How does a small protein cover a greasy patch that has charged side chains at its edges? That was the problem at this site on a bacterial cyclic nucleotide-binding domain-containing protein. Its strands offered hydrophobic residues beside a loop glutamate, while a nearby helical stretch mixed valine and leucine with arginine and histidine.

The target sequence: MQGTQGKAPESQTAQRQLQQAFPDFTEKEIAQLISYLEPRHFSRGETVWQQGDPMEYMGLLVAGVLVVKREGRFPGKNIILAILEKGSLFGEMAVAASHKHSVTIAAMEATQAYVLNSEKARQLFEQQPALAIKLLKKIVVVCGLRLQHTGSRLAELL

The starting design, a 63-residue minibinder: PSQELLERVRKFVAKKYGVSEDKVVLVVSYGENPDDPYASLWVFVTDKNGENHLVMKLRVPKN

Predicted structure:
């Protein structure tokens, strides 16, 4: 009983946060995923990564707000490309490719995420292929929706 | 959200904060739930140093 509570507090917190943020995953699927994830906290104003940094992990956002931005034509001026809220993925290309980040991500407020680094992603794909396929399908849908929304905007501007 | 709605918000915020419309930055955030009929509209005002300050967040129809 006491050993279970000593192990369980971090898992119970992660389980609750991830279930709330990603209701498309079942309770069992979240429990399996947690063993591949590490908690990450970003303070208000903290940079998650800079444009040009190597891709090393993806994140699952469970609380707070991240801003996605990149340097525009004028030095020192960043263009806001997107805002990420609870239930968002970020850095998702890290599970598929080893490239540099094309954008800067920073926290607009205190932010809690769970991260899947490249090594753990490889383990997930080998050890839990059904769960890995579900995650990849979610990534494809998210990317498709983001592309669709960008395309509609461009069509209106022409 | 419709272009008409975005233009209305831009004009309103520019007038409210006493800035030209080109200092108002609108960012639409579509949640990861495709069944949500709303999106979030994040409204920033750019200061003289080029820094963006969040001044308003709205829930707006996707259309």
């Amino acid at each position: 009983m006491q050993g279970t509570q000593g192990k369980a507090p971090e898992s119970q917190t992660a389980q609750r946060q991830l279930q709330q943020a990603f209701p498309d995953f079942t309770e069992k699927e979240i429990a399996q995923l947690i063993s591949y994830l590490e908690p990450r906290h970003f303070s208000r104003g903290e940079t998650v990564w800079q444009q040009g940094d190597p891709m090393e992990y993806m994140g699952l956002l469970v609380a707070g707000v991240l801003v996605v931005k990149r340097e525009g034509r004028f030095p020192g001026k960043n263009i806001i490309l997107a805002i990420l809220e609870k239930g968002s993925l970020f850095g998702e290309m890290a599970v598929a490719a080893s490239h540099k980040h094309s954008v800067t991500i920073a926290a607009m407020e205190a932010t809690q995420a769970y991260v899947l680094n490249s090594e753990k992603a490889r383990q997930l794909f080998e050890q839990q292929p059904a769960l890995a396929i579900k995650l990849l399908k979610k990534i494809v849908v998210v990317c498709g929706l983001r592309l669709q929304h960008t395309g509609s905007r461009l069509a209106e501007l022409l | 959200p419709s272009q008409e709605l975005l233009e209305r918000v831009r004009k309103f915020v520019a007038k409210k904060y006493g800035v030209s419309e080109d200092k108002v930055v609108l960012v639409v955030s579509y949640g990861e739930n495709p069944d949500d009929p709303y999106a979030s509209l994040w409204v920033f005002v750019t200061d003289k140093n080029g820094e963006n300050h969040l001044v308003m967040k709205l829930r707006v129809p996707k259309n």

At the outset, the binder's strands laid Val27, Trp42, Phe44, Asn52 and Leu54 over the target's Val65, Ile80, Ala82, Ile83 and Met108. Binder Ser29, Ser40 and Lys57 gave target Glu85 polar partners, and loop residues Tyr30 and Glu32 reached the target's His149 and Arg146, respectively.

All structures and outcomes here were computed, not measured, and changes in binding reflect how a structure prediction model rated each variant's interface. Each trial mutated the running best, and its mutations were carried forward only if it came out ahead.

Trial 1 paired Glu32→Asp with Phe44→Leu, and the modelled interface improved, making this the running best. The shorter loop acid kept its salt bridge to target Arg146 and exchanged contact with Gly87 and Ser88 for a hydrogen bond to the Leu89 backbone. Binder Pro34 also settled against target Leu145, though Ser29 lost its bond to Glu85. Leu44 only grazed the patch that phenylalanine had covered, so the loop seems the likelier source of the gain.

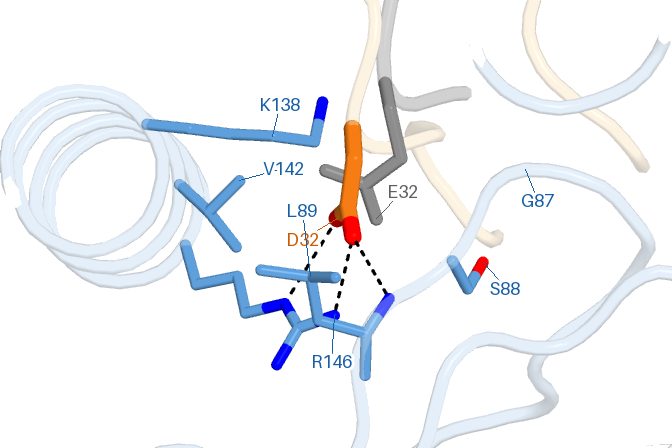
Glu32→Asp, with the old side chain in gray, the new one in orange, and target residues including Leu89, Val142 and Arg146 in blue. Only one of the repeated predictions is pictured each time, with dashes for its possible hydrogen bonds; the text follows the consensus of the predictions, so the two can differ.

In trial 2, Val27→Tyr and Asp32→Val came out behind in the prediction. On the first strand, tyrosine kept the target's Ala82 and Ile83 but lost Ile80. Valine, with no charge or polar side-chain atoms, gave up both of aspartate's links to target Arg146 and Leu89. Either loss could have mattered.

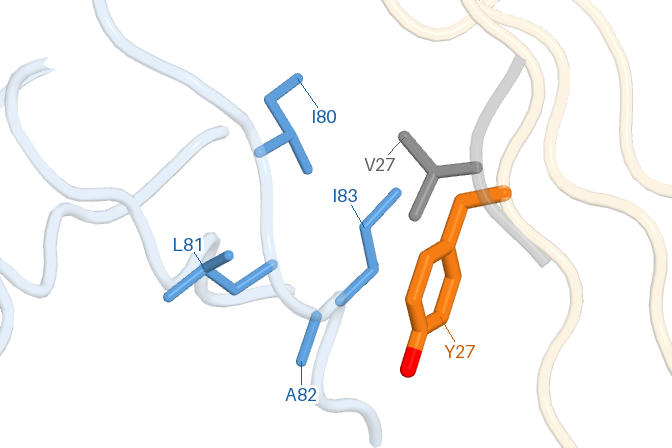
Val27→Tyr beside target Ile80, Ala82 and Ile83.

Trial 3 combined Ser29→Asn, Asp32→Glu, Trp42→Tyr and Leu44→Phe, and was predicted to bind worse. Tyr42 hydrogen-bonded to target Glu85, and Phe44 covered the hydrophobic patch again. However, Asn29 bonded to Glu85 instead of the target's Ile83 backbone, and Glu32 retained only its contact with Val142. Those polar losses may have outweighed the added packing.

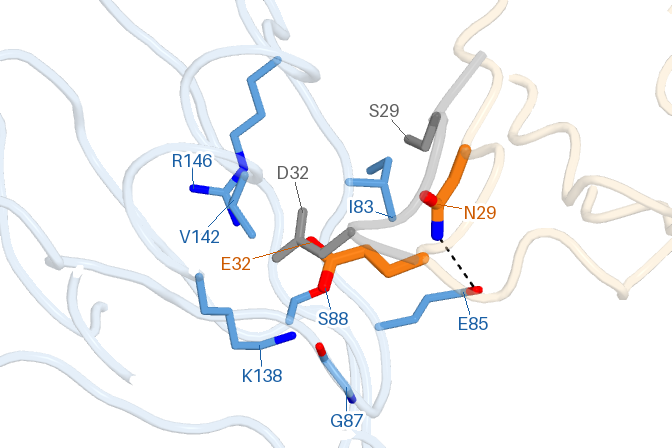
Asp32→Glu and Ser29→Asn with target Ile83, Glu85, Val142 and Arg146.

With Ser29→Val, Ser40→Leu and Trp42→Ile in trial 4, the modelled interface deteriorated. The two strand serines had hydrogen-bonded to the target's Ile83 backbone and to Glu85, whereas their replacements merely rested there. Isoleucine kept target Val65 and Ile83 but no longer reached Glu85. Putting hydrocarbon against a carboxylate while removing its hydrogen-bond partner was plausibly costly.

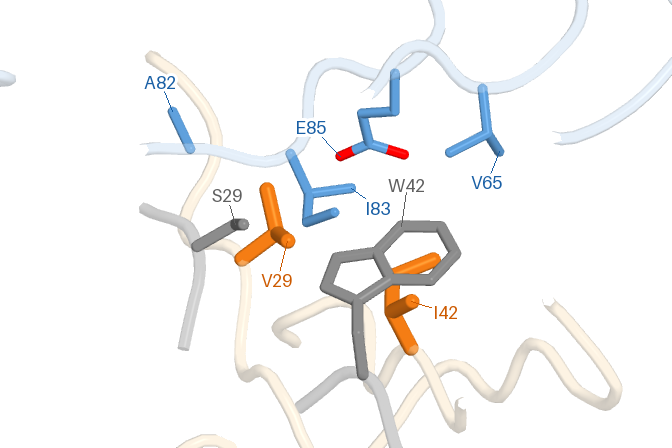
Trp42→Ile and Ser29→Val near target Val65, Ile83 and Glu85.

Trial 5, Ser29→Tyr with Trp42→Tyr, came out far behind in the prediction. The binder could not be placed reliably, leaving its new contacts unknown. Serine had sat close enough to bond to the target's Ile83 backbone, so a ring there may simply have lacked room.

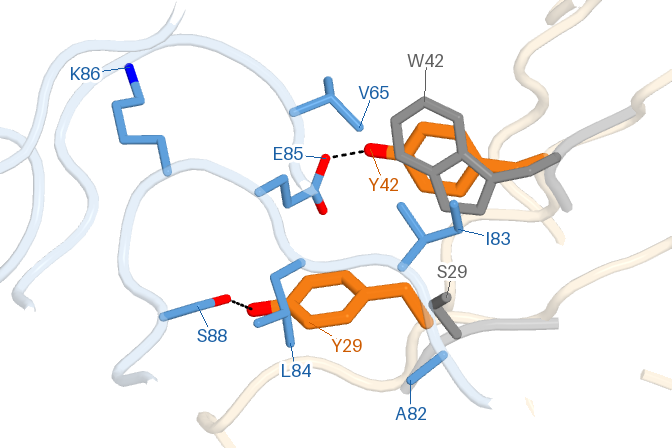
Trp42→Tyr and Ser29→Tyr with target Val65, Ile83 and Glu85.

Ser29→Asp, Asp32→Asn and Pro34→His made up trial 6, which was expected to be a weaker binder. Asp29 brought a negative charge close to target Glu85, a likely source of repulsion. Neutral Asn32 lost the links to target Arg146 and Leu89 and lay against Leu145, the former partner of Pro34. His34 found no steady contact, and the whole binder shifted.

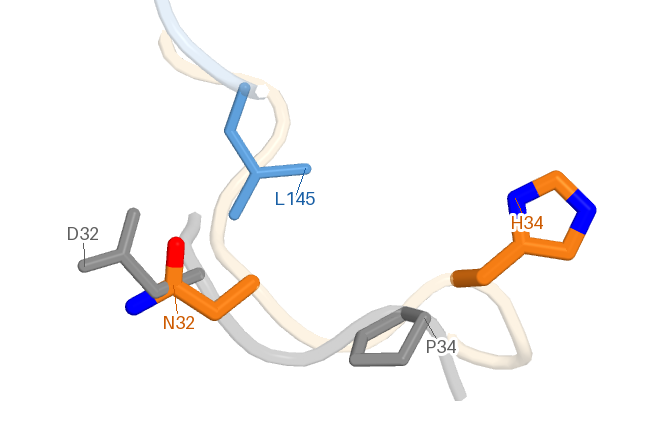
Asp32→Asn and Pro34→His near target Leu145, with the old binder laid onto the new pose.

Trial 7 introduced Ser29→Pro and Asn52→Trp and was predicted to bind far worse. The original residues had met the target's Ile83 backbone and Ile80, but the variant gave no trustworthy arrangement to compare. Proline lacks a backbone NH and often disrupts strands, which is one possible cause; tryptophan's bulk is another.

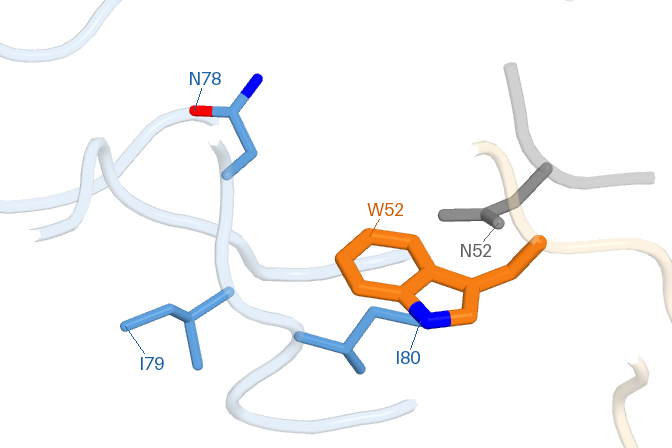
Asn52→Trp beside target Asn78, Ile79 and Ile80.

After Trp42→Glu, Asn52→Tyr and Arg59→Lys in trial 8, the modelled interface deteriorated sharply. The binder's position was again uncertain. Trp42 had covered target Val65, Ile83 and Glu85, so glutamate presumably removed hydrophobic surface while bringing two acids together. Binder Arg59 had held no steady contact to lose.

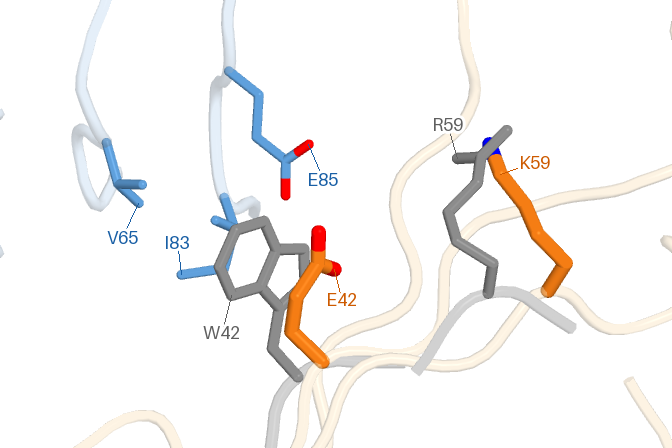
Trp42→Glu and Arg59→Lys with target Val65, Ile83 and Glu85.

Trial 9 carried Tyr30→Asn, Asp32→Ser, Lys57→His and Arg59→Lys, and fell behind in the prediction. Asn30 let go of target His149, and Ser32 kept none of aspartate's contacts. On the third strand, His57 only brushed target Glu85, where lysine had formed a salt bridge, while position 59 stayed disengaged. Losing charge pairs at both parts of the site probably contributed.

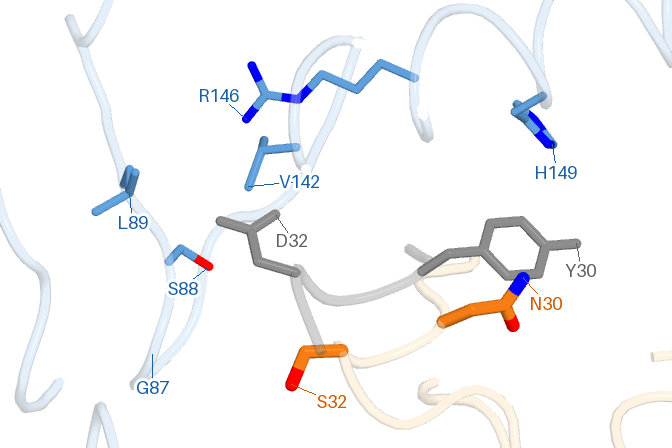
Asp32→Ser and Tyr30→Asn with target Leu89, Val142, Arg146 and His149.

Trp42→Phe and Leu44→Ile, in trial 10, came out about level in the prediction, so the running best stood. Phenylalanine covered the same target residues as tryptophan, suggesting that a smaller aromatic ring could serve. Ile44 leaned on target Met108, but binder Leu54 left Met108 for Val65, and Asn52 lost Ile80. Gains and losses may have cancelled.

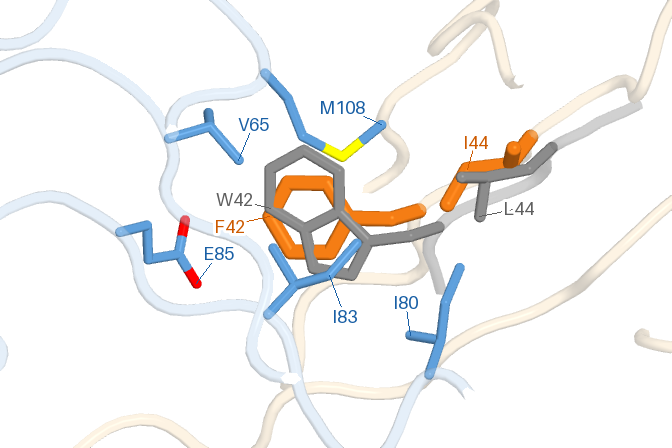
Trp42→Phe and Leu44→Ile with target Val65, Ile80, Ile83, Glu85 and Met108.

Trial 11 brought together Ser29→Ile, Tyr30→His and Asp32→Met, and was expected to be a much weaker binder. No dependable placement emerged to explain why. The replaced residues had held the target's Ile83 backbone, His149, Leu89 and Arg146, so several neighbouring anchors may have failed at once.

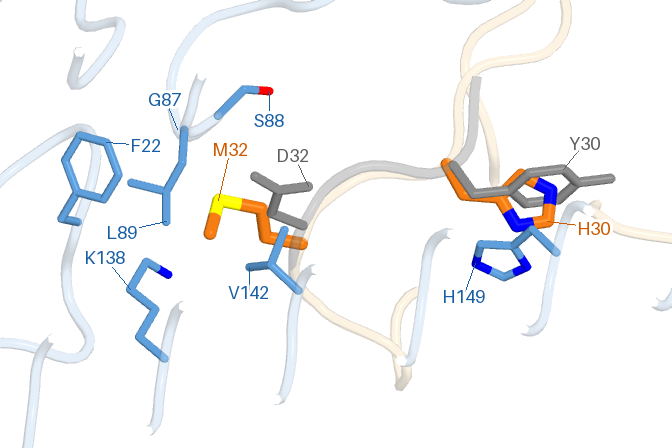
Asp32→Met and Tyr30→His near target Leu89, Val142 and His149, with the variant laid onto the earlier design's pose.

In trial 12, Phe12→Tyr with Leu54→Val was predicted to bind better and became the running best. Position 12, in the binder's helix, had no steady target contact before or after, and the shorter Val54 barely reached target Met108. Binder Trp42, however, gained contact with Met108 and a hydrogen bond to Glu85. The mutated residues' own contacts did not explain the gain, which may have been indirect.

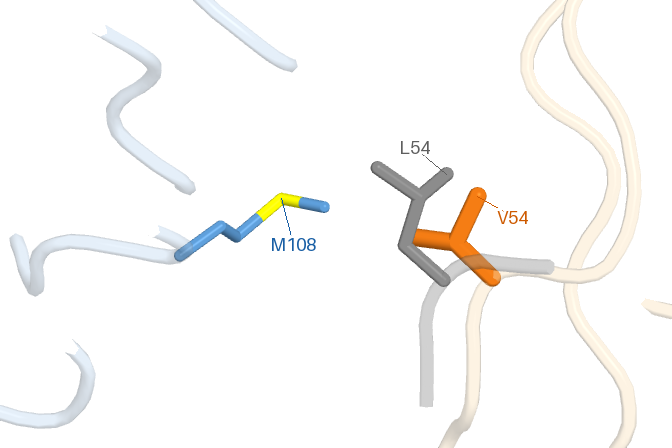
Leu54→Val beside target Met108.

Trial 13 made Tyr30→Phe and Lys57→Leu, and the modelled interface deteriorated. Phenylalanine still lay against target His149 without the hydroxyl. Leucine could not replace lysine's salt bridge to target Glu85 and made no steady contact, making the missing charge the likelier cause.

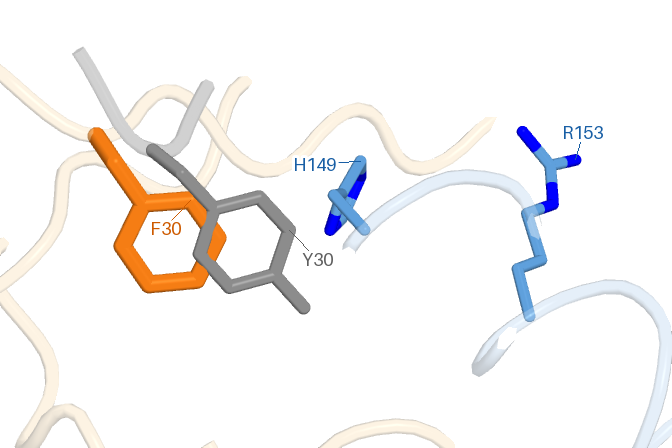
Tyr30→Phe with target His149 and Arg153.

Leu5→Phe, Asp35→Tyr, Asn52→Asp and Val54→Leu left the prediction essentially unchanged in trial 14, and were not kept. Helix position 5 and loop position 35 made no lasting target contact in either form. Leu54 restored packing against target Met108, perhaps offset by Asp52's lighter touch on Ile80 and the loss of Trp42's hydrogen bond to Glu85.

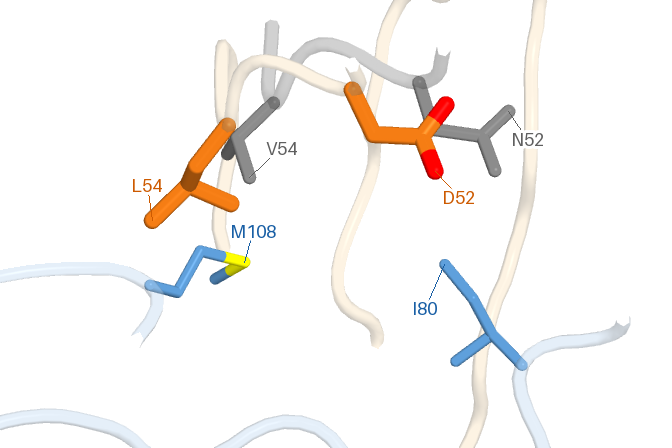
Asn52→Asp and Val54→Leu with target Ile80 and Met108.

Trial 15 combined Ser29→Ala, Trp42→Tyr, Leu44→Phe and Asn49→Asp, and came out ahead in the prediction, so all four were carried forward. Alanine gave up serine's hydrogen bonding but nestled against target Ile83 and Glu85. Tyr42 preserved tryptophan's packing and its bond to Glu85, while Phe44 covered target Ile80, Ile83 and Met108, where leucine had made little contact. Loop position 49 stayed out of the interface. The same two rings had appeared in trial 3, so their value probably depended on the accompanying residues, here a small Ala29 and an intact Asp32.

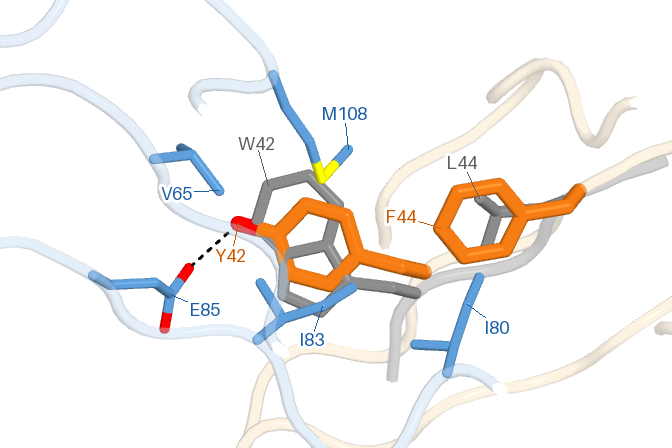
Trp42→Tyr and Leu44→Phe with target Val65, Ile80, Ile83, Glu85 and Met108.

With Asp36→Asn, Asn52→Asp and Val54→Pro, trial 16 was expected to be a stronger binder and took over as the running best. Asp52 and Pro54 rested on target Ile80 and Met108, just as their predecessors had by this stage, and loop position 36 still had no steady partner. The contacts did not explain the improvement.

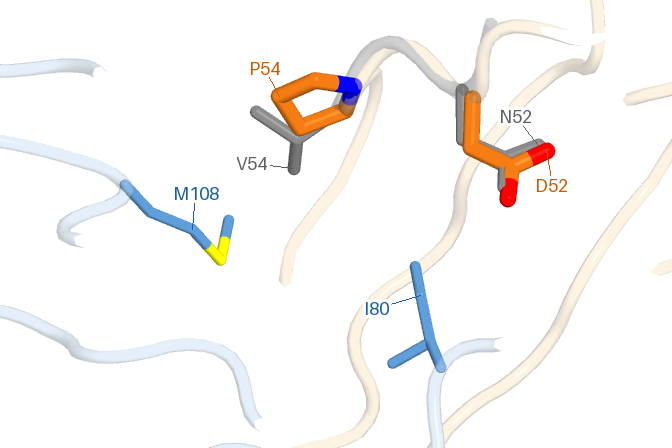
Asn52→Asp and Val54→Pro beside target Ile80 and Met108.

Trial 17 paired Val27→Leu with Gly50→Gln and was predicted to bind far worse. Leucine kept target Ile80 and Ile83 but lost Ala82, and Gln50 lost glycine's faint contact with target Lys77. Binder Asp52 also traded Ile80 for a salt bridge to target Lys69. These modest changes did not clearly account for so large a drop, though valine's compact shape or glycine's backbone freedom may have mattered.

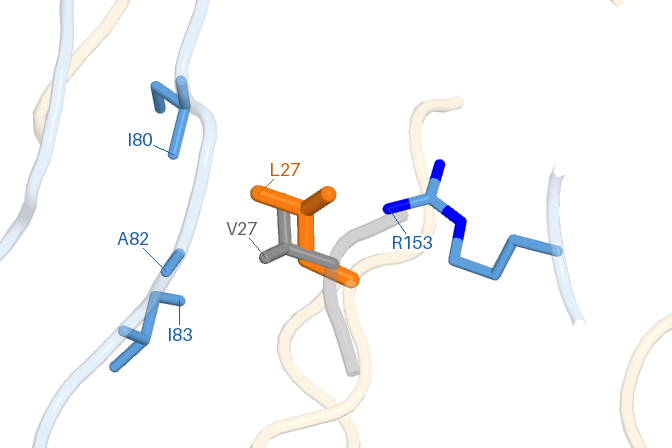
Val27→Leu with target Ile80, Ala82 and Ile83.

The overall best was the design from trial 16, which had a confidently modelled interface and was predicted to bind far better than the start. It carried Phe12→Tyr, Ser29→Ala, Glu32→Asp, Asp36→Asn, Trp42→Tyr, Asn49→Asp, Asn52→Asp and Leu54→Pro, with position 44 back at its original phenylalanine.

Its sequence: PSQELLERVRKYVAKKYGVSEDKVVLVVAYGDNPDNPYASLYVFVTDKDGEDHPVMKLRVPKN

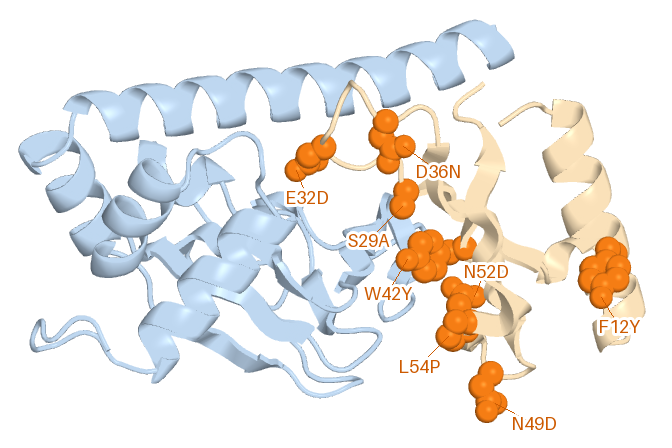
The final complex, with the target in pale blue, the binder in pale orange and side chains that differ from the start as orange spheres.

Every trial changed several residues, so what this target wants at each position remains an inference. Over its hydrophobic patch, the predictions favored a compact valine at binder position 27 and aromatic rings at 42 and 44, with 52 and 54 adding contact to target Ile80 and Met108. Around target Glu85, they favored hydrogen-bond donors at 40 and 42 and a positive lysine at 57. Position 29 did best when small, as serine or alanine. In the binder's loop, they favored aspartate at 32 to link target Arg146 with the Leu89 backbone, flanked by Tyr30 against His149 and Pro34 against Leu145.

The predictions argued against larger residues at 27 or 29, proline at 29, acids at 29 or 42 beside target Glu85, and removing the charge at 32 or 57. The designs they preferred covered the greasy patch while leaving both target Glu85 and Arg146 with an oppositely charged partner.